Biochemist: Our target is a polymerase beta nucleotidyltransferase domain-containing protein from Cyanophyceae, and the chain we have may be only one domain of it. Target sequence: MQSYILGARAREKVQLAQLKQRQNQGLEIAKQAAKLLRQEFGATRVILFGSMLKPHIHKNSDIDLAVWNLPKSDYFQAVGKLQGLSEFEIDLIEPDKAPAYIIEAIAQGIEI
The binder is an antibody Fv, numbered sequentially along each chain. Starting heavy and light chains: VH: QVQLVQSGAEVKKPGSSVKVSCKASGYTFSDYAMHWVRQAPGQGLEWIGYINPFFDLLEYNQKFKDKATITADESTNTAYMELSSLRSEDTAVYYCARANLIFLYWGQGTLVTVSS VL: DIQMTQSPSTLSASVGDRVTITCSASSSVLFLHWYQQKPGKAPKLLIYTASKLQSGVPARFSGSGSGTEFTLTISSLQPDDFATYYCHQSYYYPYTFGQGTKVEVK

The two are predicted to dock like this:
Amino acid sequence: MQSYILGARAREKVQLAQLKQRQNQGLEIAKQAAKLLRQEFGATRVILFGSMLKPHIHKNSDIDLAVWNLPKSDYFQAVGKLQGLSEFEIDLIEPDKAPAYIIEAIAQGIEI
Amino acid sequence: QVQLVQSGAEVKKPGSSVKVSCKASGYTFSDYAMHWVRQAPGQGLEWIGYINPFFDLLEYNQKFKDKATITADESTNTAYMELSSLRSEDTAVYYCARANLIFLYWGQGTLVTVSS
Amino acid sequence: DIQMTQSPSTLSASVGDRVTITCSASSSVLFLHWYQQKPGKAPKLLIYTASKLQSGVPARFSGSGSGTEFTLTISSLQPDDFATYYCHQSYYYPYTFGQGTKVEVK
Repeated sequence: MQSYILGARAREKVQLAQLKQRQNQGLEIAKQAAKLLRQEFGATRVILFGSMLKPHIHKNSDIDLAVWNLPKSDYFQAVGKLQGLSEFEIDLIEPDKAPAYIIEAIAQGIEI
Repeated sequence: QVQLVQSGAEVKKPGSSVKVSCKASGYTFSDYAMHWVRQAPGQGLEWIGYINPFFDLLEYNQKFKDKATITADESTNTAYMELSSLRSEDTAVYYCARANLIFLYWGQGTLVTVSS
Repeated sequence: DIQMTQSPSTLSASVGDRVTITCSASSSVLFLHWYQQKPGKAPKLLIYTASKLQSGVPARFSGSGSGTEFTLTISSLQPDDFATYYCHQSYYYPYTFGQGTKVEVK
């Protein structure tokens, strides 16, 4: 009984450490994405929000970015370049086109 | 629990400078921007700017770009704001705030008085 | 810069009154927040994104509005609510605040 419980706790600890490492990788990719949006597309603000900021992410957690002043004609080119950065799914949101619940999530995000 | 503790009140002469500190605890310092806001006596609130060292962000209200210099020391979890060439109209309470889009956590404020 | 204009500048009210404060932005903003400030204290967040009540804030506080016109309402004023209130926009740099509304005892 005791050794079975200790074994289950050890497996859980390894899983949580792996998810934390993945979250740190996601934050680094988000930083690269924000620099790309500013430098190549002239964006003026980028907000990271959503699941990447939670205490515990899932292995399927994506990177949610809100962007200011991205030229309309460049949206799909920007999304394409962002997806080329890593294996993370990156959702690029324009705040003026977002529904209210997304606006609320962006407000709790962080400037990147 | 998030805590922002600012340095004490300062009395300065015109033409001098002052450096206000804001020591953060209870969170990962580099994850959030540190903003500075001032309030002159009997007046409203004015946003000065912010720093986020992890994301290499530094932004100023244009009104204050020649007055204020915002820095941070990640090793001590401390943000700083230096005010240069002080004048009497720089007399105010200066707040730090942990924020991004919302100012949820504030320091206690630092009164800077500029008088001859 | 986005100008934030509050109305009224000063409001005299009694405990139990319904209090309404308005905030007008010079251009449409998506991120509008309300703060309470008492003398000698830092501001305290009440409402964010126009209508979301901050955790720990009494339910008598509410916010509404969108675009350029926003309202803070206190449904039944309590003794603790005599303070100065500020609106704040964080959609455009520089961040700007309204000039404040002082709610004082009648």
What does the site look like?

Structural biologist: It is mixed. One target helix offers basic K31 and K35, with E28 and L27 nearby. The middle is greasy, with I47, W68, I103, I106 and A107, and R45 sits beside it. The chain then runs out through a loop, G109 to I112, that includes acidic E111. In the starting model the heavy chain covers the basic helix and the loop, while the light chain covers R45, W68 and E104. Keep in mind that the structures and the binding changes we discuss are all computed; none has been measured.

Biochemist: Start with heavy L101F. L101 sits in CDR-H3 against the target's I47, I106 and A107. Pick the right word for the variant's predicted binding: stronger, weaker or neither?

Structural biologist: Weaker, by prediction, so the starting design remains the running best. F101 still covers those three residues and also reaches R45 and W68. Meanwhile the light chain loses contacts with D96, E104 and Q108, though Y93 gains one with E111. Probably the larger ring is too bulky here and disturbs its neighbours.

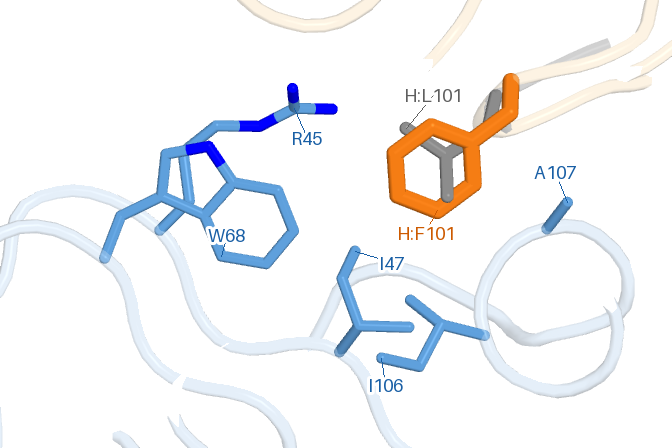
Close-up of heavy L101F with target residues R45, I47, W68, I106 and A107 in blue, the old side chain in gray and the new one in orange. These views use one predicted model apiece and draw its polar contacts as dashes; only those that persist from model to model count as bonds in the text.

Biochemist: Next is light Y93V. Y93, in CDR-L3, hydrogen-bonds to R45 and E111 and lies against R45. Does the variant retain less predicted affinity than the running best?

Structural biologist: No, it is predicted to retain about the same, and the running best is unchanged. V93 still rests on R45 but makes neither hydrogen bond, since valine has no polar group to offer. The inference is that those two bonds add little in this model.

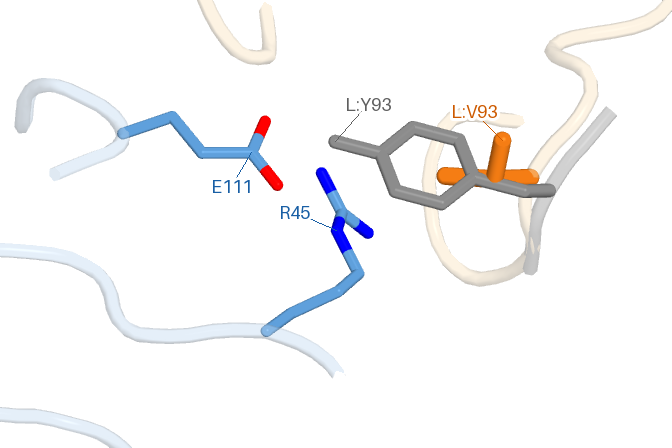
Close-up of light Y93V with target residues R45 and E111.

Biochemist: Light S90Y, also in CDR-L3. S90 makes a hydrogen bond to R45 through its backbone. Where does the variant land in predicted binding relative to the running best?

Structural biologist: Below it, so the change is dropped. Y90 loses that backbone bond and has only slight contact with R45 and E111. Elsewhere, heavy N100 loses its bond to the G109 backbone and light L30 its contact with D96, while heavy D56 gains one with K35. A likely reason is size: tyrosine is far bulkier than serine.

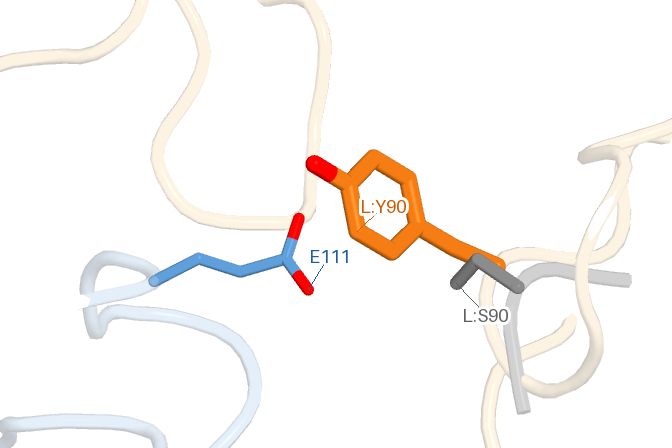
Close-up of light S90Y with target residue E111.

Biochemist: Back to light Y93, this time Y93W. The tyrosine is still the one bonding to R45 and E111 and lying against R45. Is the predicted binding stronger or weaker?

Structural biologist: Stronger, by prediction, so W93 is carried forward into a new running best. The tryptophan makes no hydrogen bond to either residue, but it lies against both R45 and E111. Its broader aromatic surface probably accounts for the gain, which fits with the tyrosine's bonds having seemed dispensable.

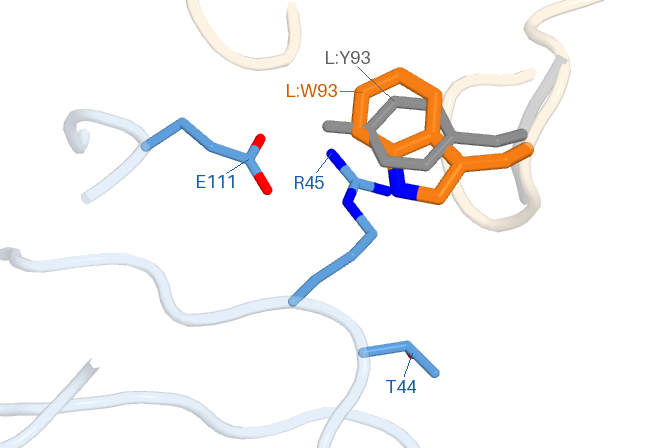
Close-up of light Y93W with target residues T44, R45 and E111.

Biochemist: With W93 in place, take heavy L101R. L101 touches I47, I106 and A107. Does the variant keep less of the predicted affinity than the running best?

Structural biologist: Yes, far less, according to the prediction, and L101 stays. The model doesn't settle on a trustworthy placement for this variant, so its contacts can't be read. The likely problem is a positive charge put where the leucine met greasy residues.

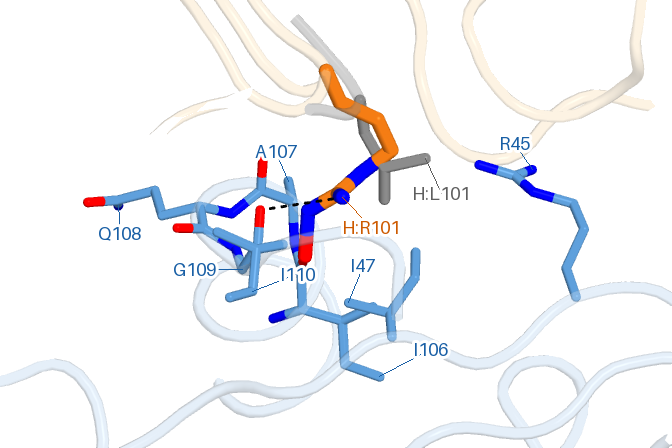
Close-up of heavy L101R with target residues R45, I47, I106, A107, Q108, G109 and I110.

Biochemist: Heavy N100S, one position earlier in CDR-H3. N100's side chain hydrogen-bonds to the backbone of G109, and the residue lies against G109 and I110. Where does the variant come out in predicted binding?

Structural biologist: Above the running best, so S100 joins W93 in the new one. S100 keeps its contact with I110, and its side chain now bonds to the backbone of E111. The model also loses two contacts, the heavy D56 salt bridge with K31 and the W93 contact with E111, so the contact list alone doesn't explain the gain. Perhaps the smaller polar side chain simply fits this spot better.

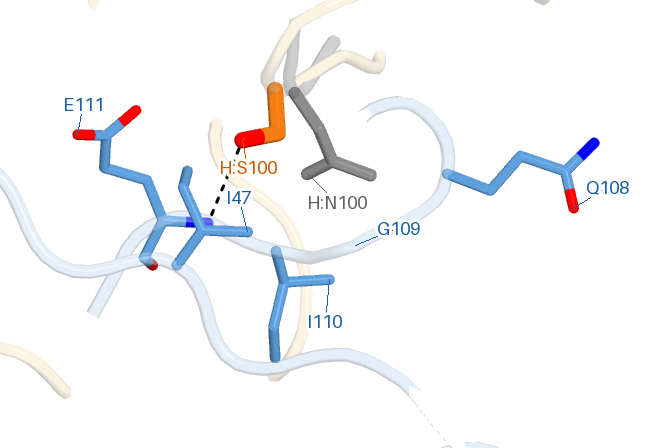
Close-up of heavy N100S with target residues I47, Q108, G109, I110 and E111.

Biochemist: Light S90G, then. S90 still bonds to R45 through its backbone. Which word suits the predicted binding, stronger or weaker?

Structural biologist: Weaker is the prediction, and S90 stays. G90 keeps the backbone bond to R45, and the only recorded loss is light Y48's contact with E104. That explains little. Glycine's extra flexibility may cost something, but this is a guess.

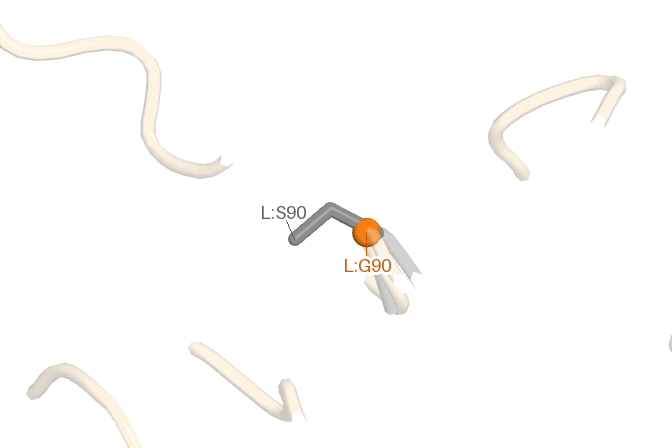
Close-up of light S90G, where no target residue is close enough to be drawn.

Biochemist: Heavy D56S, in CDR-H2. In the running best, D56 forms a salt bridge with K35. Does the variant hold less predicted affinity?

Structural biologist: No, about the same is predicted, so the running best keeps D56. S56 has no steady contact with the target. Serine carries no charge to pair with the lysine, so that salt bridge seems to contribute little here.

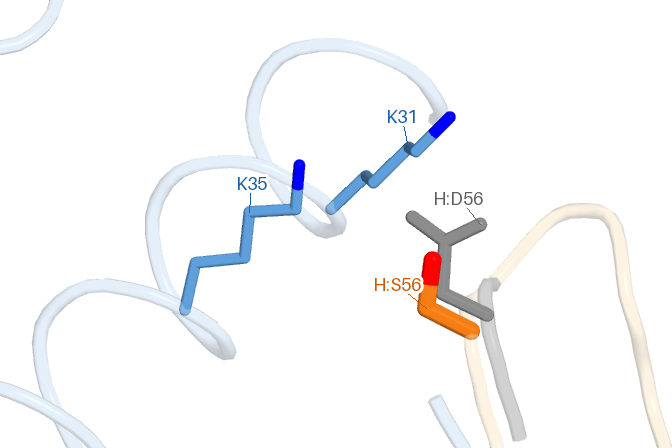
Close-up of heavy D56S with target residues K31 and K35.

Biochemist: Heavy L101P. In the running best, L101 touches I47, W68, I106 and A107. Where does this variant land?

Structural biologist: Below the running best, by prediction, and L101 stays again. P101 reaches only I47 and A107, and neighbouring S100 loses both its contact with I110 and its bond to the E111 backbone. D56 gains a contact with K35 and W93 one with E111, apparently without making up the difference. Proline is smaller and more rigid, so it probably fills the greasy patch less well.

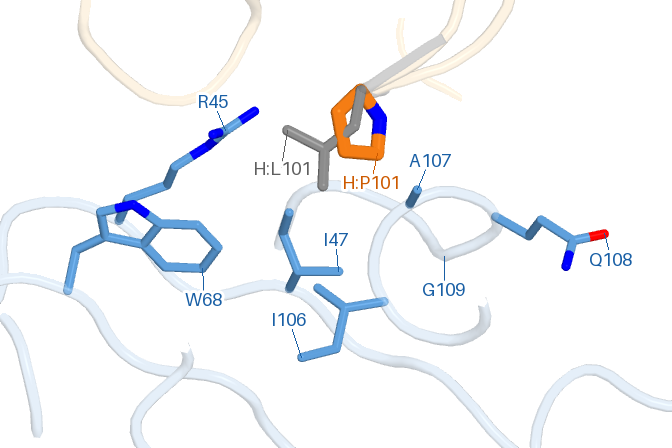
Close-up of heavy L101P with target residues R45, I47, W68, I106, A107, Q108 and G109.

Biochemist: Next door is heavy I102L. I102 has only a glancing contact with A107. Is the variant predicted to bind more strongly, more weakly or neither?

Structural biologist: Neither; the two are predicted to be about equal, and I102 is kept. L102 makes a fuller contact with A107. Isoleucine and leucine are alike in size and greasiness, so a small effect is unsurprising.

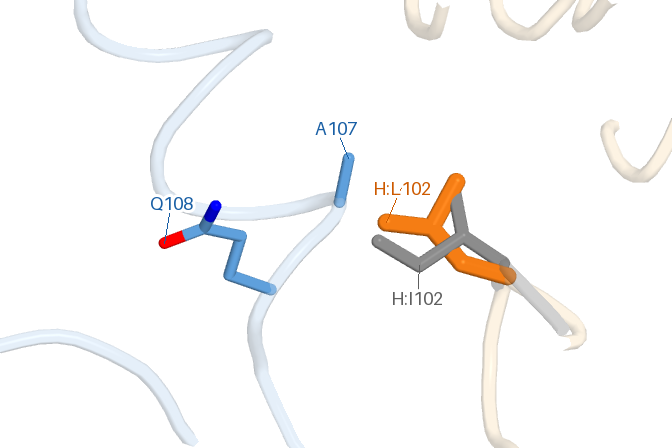
Close-up of heavy I102L with target residues A107 and Q108.

Biochemist: Heavy F54R, in CDR-H2. F54 rests on K31 and also hydrogen-bonds to it through its backbone. Does the variant retain less predicted affinity than the running best?

Structural biologist: No, it is expected to retain about the same, and F54 stays. R54 keeps the backbone bond to K31, gives up the phenylalanine's contact with that lysine and forms a salt bridge with E28. One kind of contact seems to have been traded for another, with no net gain.

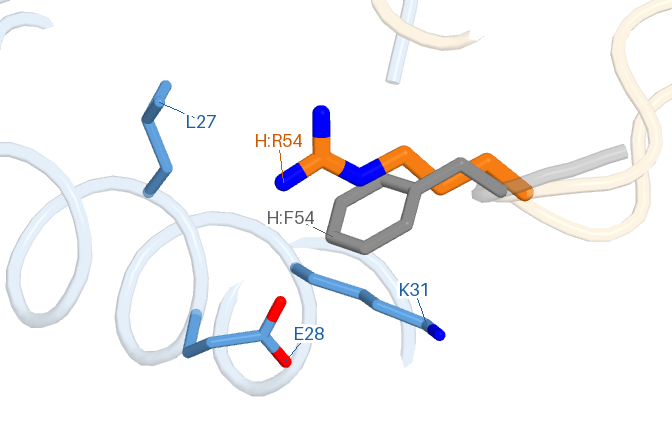
Close-up of heavy F54R with target residues L27, E28 and K31.

Biochemist: Heavy S100Q revisits position 100. S100 touches I110, and its side chain bonds to the backbone of E111. Where does the variant sit in predicted binding?

Structural biologist: Below the running best, so S100 is kept. Q100 shifts to Q108, touching it and bonding to its backbone. Around it, F54 swaps K31 for L27 and E28, D56 gains a salt bridge with K31, and light Y95 loses its contact with R45. Glutamine is polar like serine but longer, so length is the likely fault.

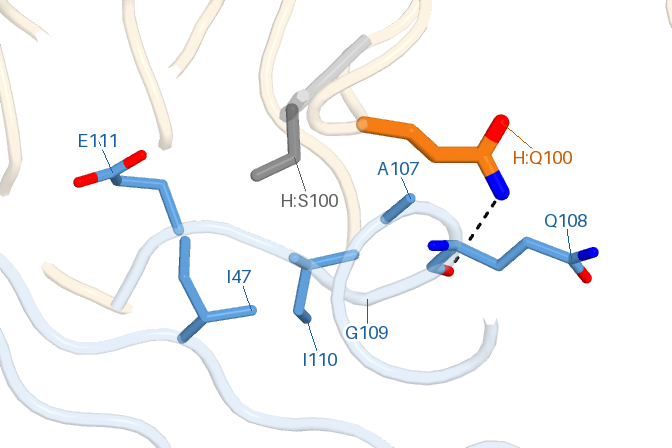
Close-up of heavy S100Q with target residues I47, A107, Q108, G109, I110 and E111.

Biochemist: Heavy L57Y, in CDR-H2. L57 lies against E111 and I112. Stronger or weaker, by prediction?

Structural biologist: Weaker, and the running best keeps L57. Y57 holds on to I112 but loses E111. Heavy Y50 also loses E111 and D56 its salt bridge with K35, while N52 gains a bond to the E111 backbone. The bulkier tyrosine probably pushes this edge out of place.

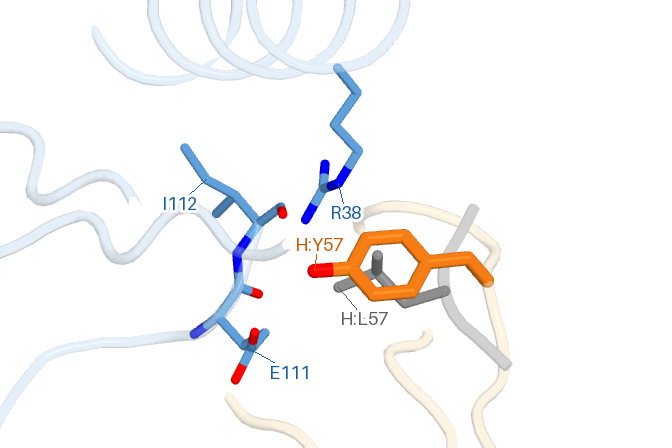
Close-up of heavy L57Y with target residues R38, E111 and I112.

Biochemist: Heavy L101D puts an acid where leucine meets I47, W68, I106 and A107. R45 is nearby. Does the variant retain less predicted affinity?

Structural biologist: Yes, far less is predicted, and L101 remains. D101 does form a salt bridge with R45, but of the leucine's four contacts it keeps only A107, and it sits near E111, which has the same charge. S100 loses its bond to the E111 backbone, and light F31 and Y48 each lose a contact. New polar contacts from N52, D56 and light K52 don't rescue it. A charge seems a poor substitute for greasy contact here.

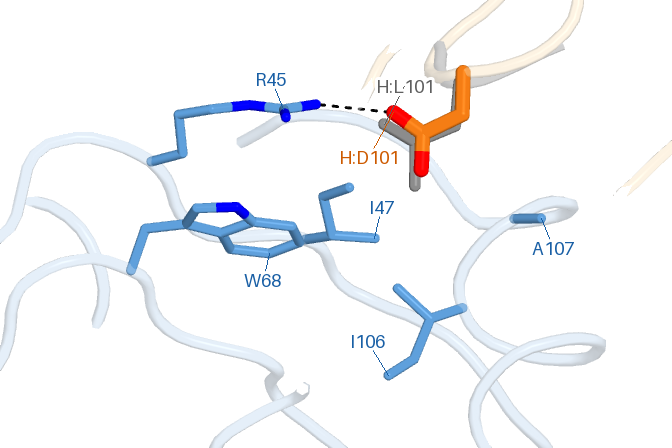
Close-up of heavy L101D with target residues R45, I47, W68, I106 and A107.

Biochemist: Heavy L101E offers the same charge on a longer side chain, replacing the same four leucine contacts. Where does it land?

Structural biologist: Far below the running best, by prediction, so L101 stays. E101 bridges to R45, keeps I47 and A107 and adds a backbone-to-backbone bond with A107, yet it loses W68 and I106 and also sits near E111. S100 turns from I110 and E111 to the backbone of A107. The extra length doesn't help; the negative charge again looks like the problem.

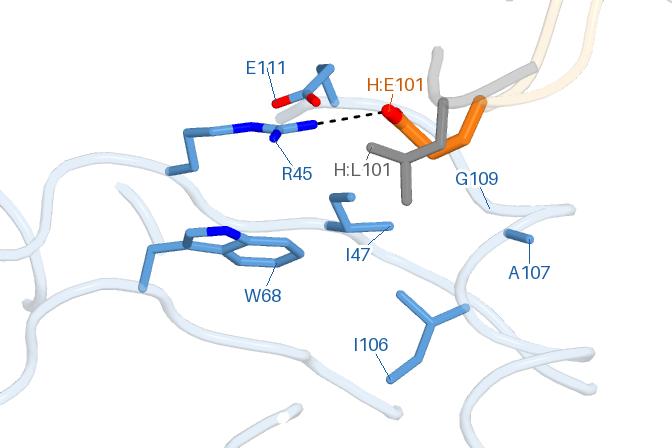
Close-up of heavy L101E with target residues R45, I47, W68, I106, A107, G109 and E111.

Biochemist: Heavy D31M, in CDR-H1. D31 only grazes L27 and I110. Which word fits the predicted binding?

Structural biologist: Neither stronger nor weaker; it is predicted to be about equal, and D31 stays. M31 rests more fully on L27, as a greasy side chain might, but that contact appears to be worth little.

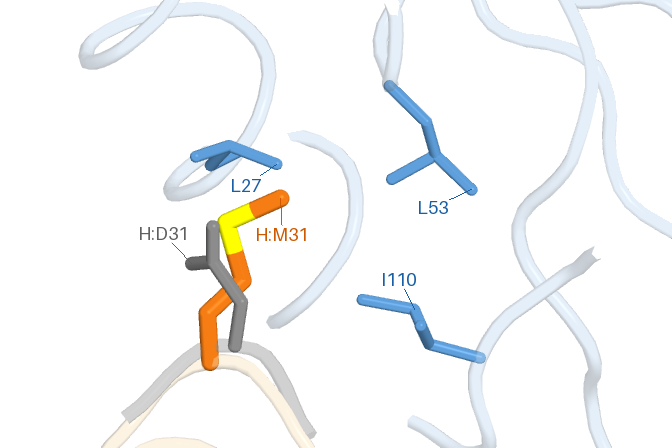
Close-up of heavy D31M with target residues L27, L53 and I110.

Biochemist: And heavy D31N, at the same position with the same slight contacts. Does it hold less predicted affinity than the running best?

Structural biologist: No, it is predicted to hold about the same, so D31 is kept. N31 grazes L27 and I110 just as the aspartate does. Removing the charge changes little, presumably because the residue is hardly engaged.

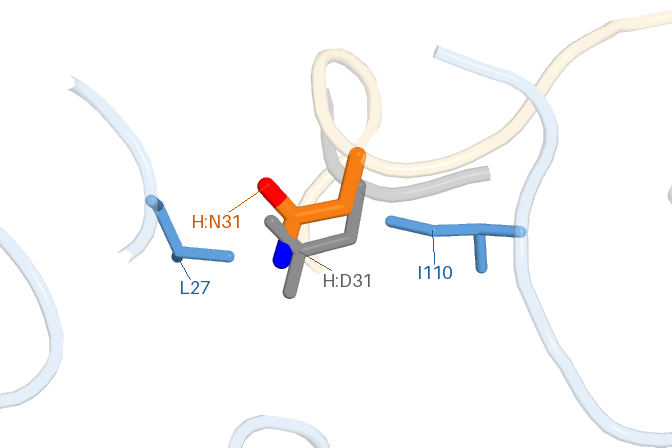
Close-up of heavy D31N with target residues L27 and I110.

Biochemist: So which design finishes best overall?

Structural biologist: The one carrying light Y93W and heavy N100S. Its binding is predicted to be far stronger than the starting design's, and its modelled interface is confident. Final heavy and light chains: VH: QVQLVQSGAEVKKPGSSVKVSCKASGYTFSDYAMHWVRQAPGQGLEWIGYINPFFDLLEYNQKFKDKATITADESTNTAYMELSSLRSEDTAVYYCARASLIFLYWGQGTLVTVSS VL: DIQMTQSPSTLSASVGDRVTITCSASSSVLFLHWYQQKPGKAPKLLIYTASKLQSGVPARFSGSGSGTEFTLTISSLQPDDFATYYCHQSYYWPYTFGQGTKVEVK

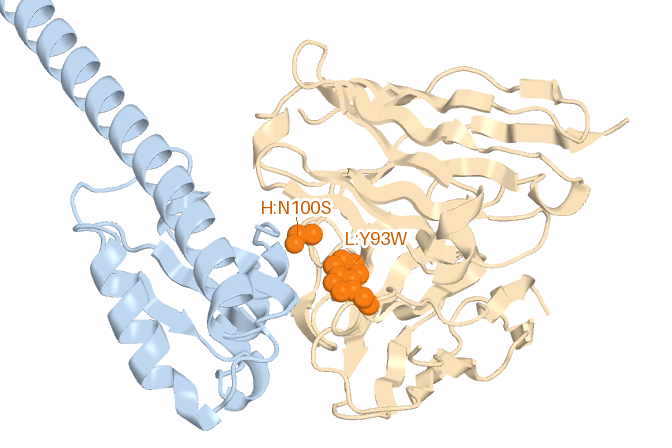
The whole final complex, with the target in pale blue, the binder in pale orange and the side chains that differ from the start as orange spheres.

Biochemist: What does this target want from a binder, then?

Structural biologist: The predictions favor a greasy, medium-sized side chain at heavy 101, facing I47, W68, I106 and A107. Leucine beats phenylalanine and proline there, and charge of either sign is predicted to be very costly, even when it pairs with R45. At heavy 100 they favor something small and polar: serine does better than asparagine or glutamine, though it was tried only with W93 already present. At light 93, beside R45, a broad tryptophan is preferred, while tyrosine and valine come out level.

Biochemist: And the other positions?

Structural biologist: The predictions favor keeping serine at light 90, since both tyrosine and glycine are expected to weaken binding, and keeping leucine rather than tyrosine at heavy 57, against E111 and I112. Heavy 31, 54, 56 and 102 tolerate the changes tried, so they look like poor places to seek affinity. Heavy Y32, Y50 and F55 and light F31 and Y91 also make contacts in the final model, but no change tests them, so their importance is only inferred. Above all, the predictions argue against charge in the greasy centre and against bulk where the fit is already close, and they show that an added salt bridge or hydrogen bond need not raise the predicted affinity.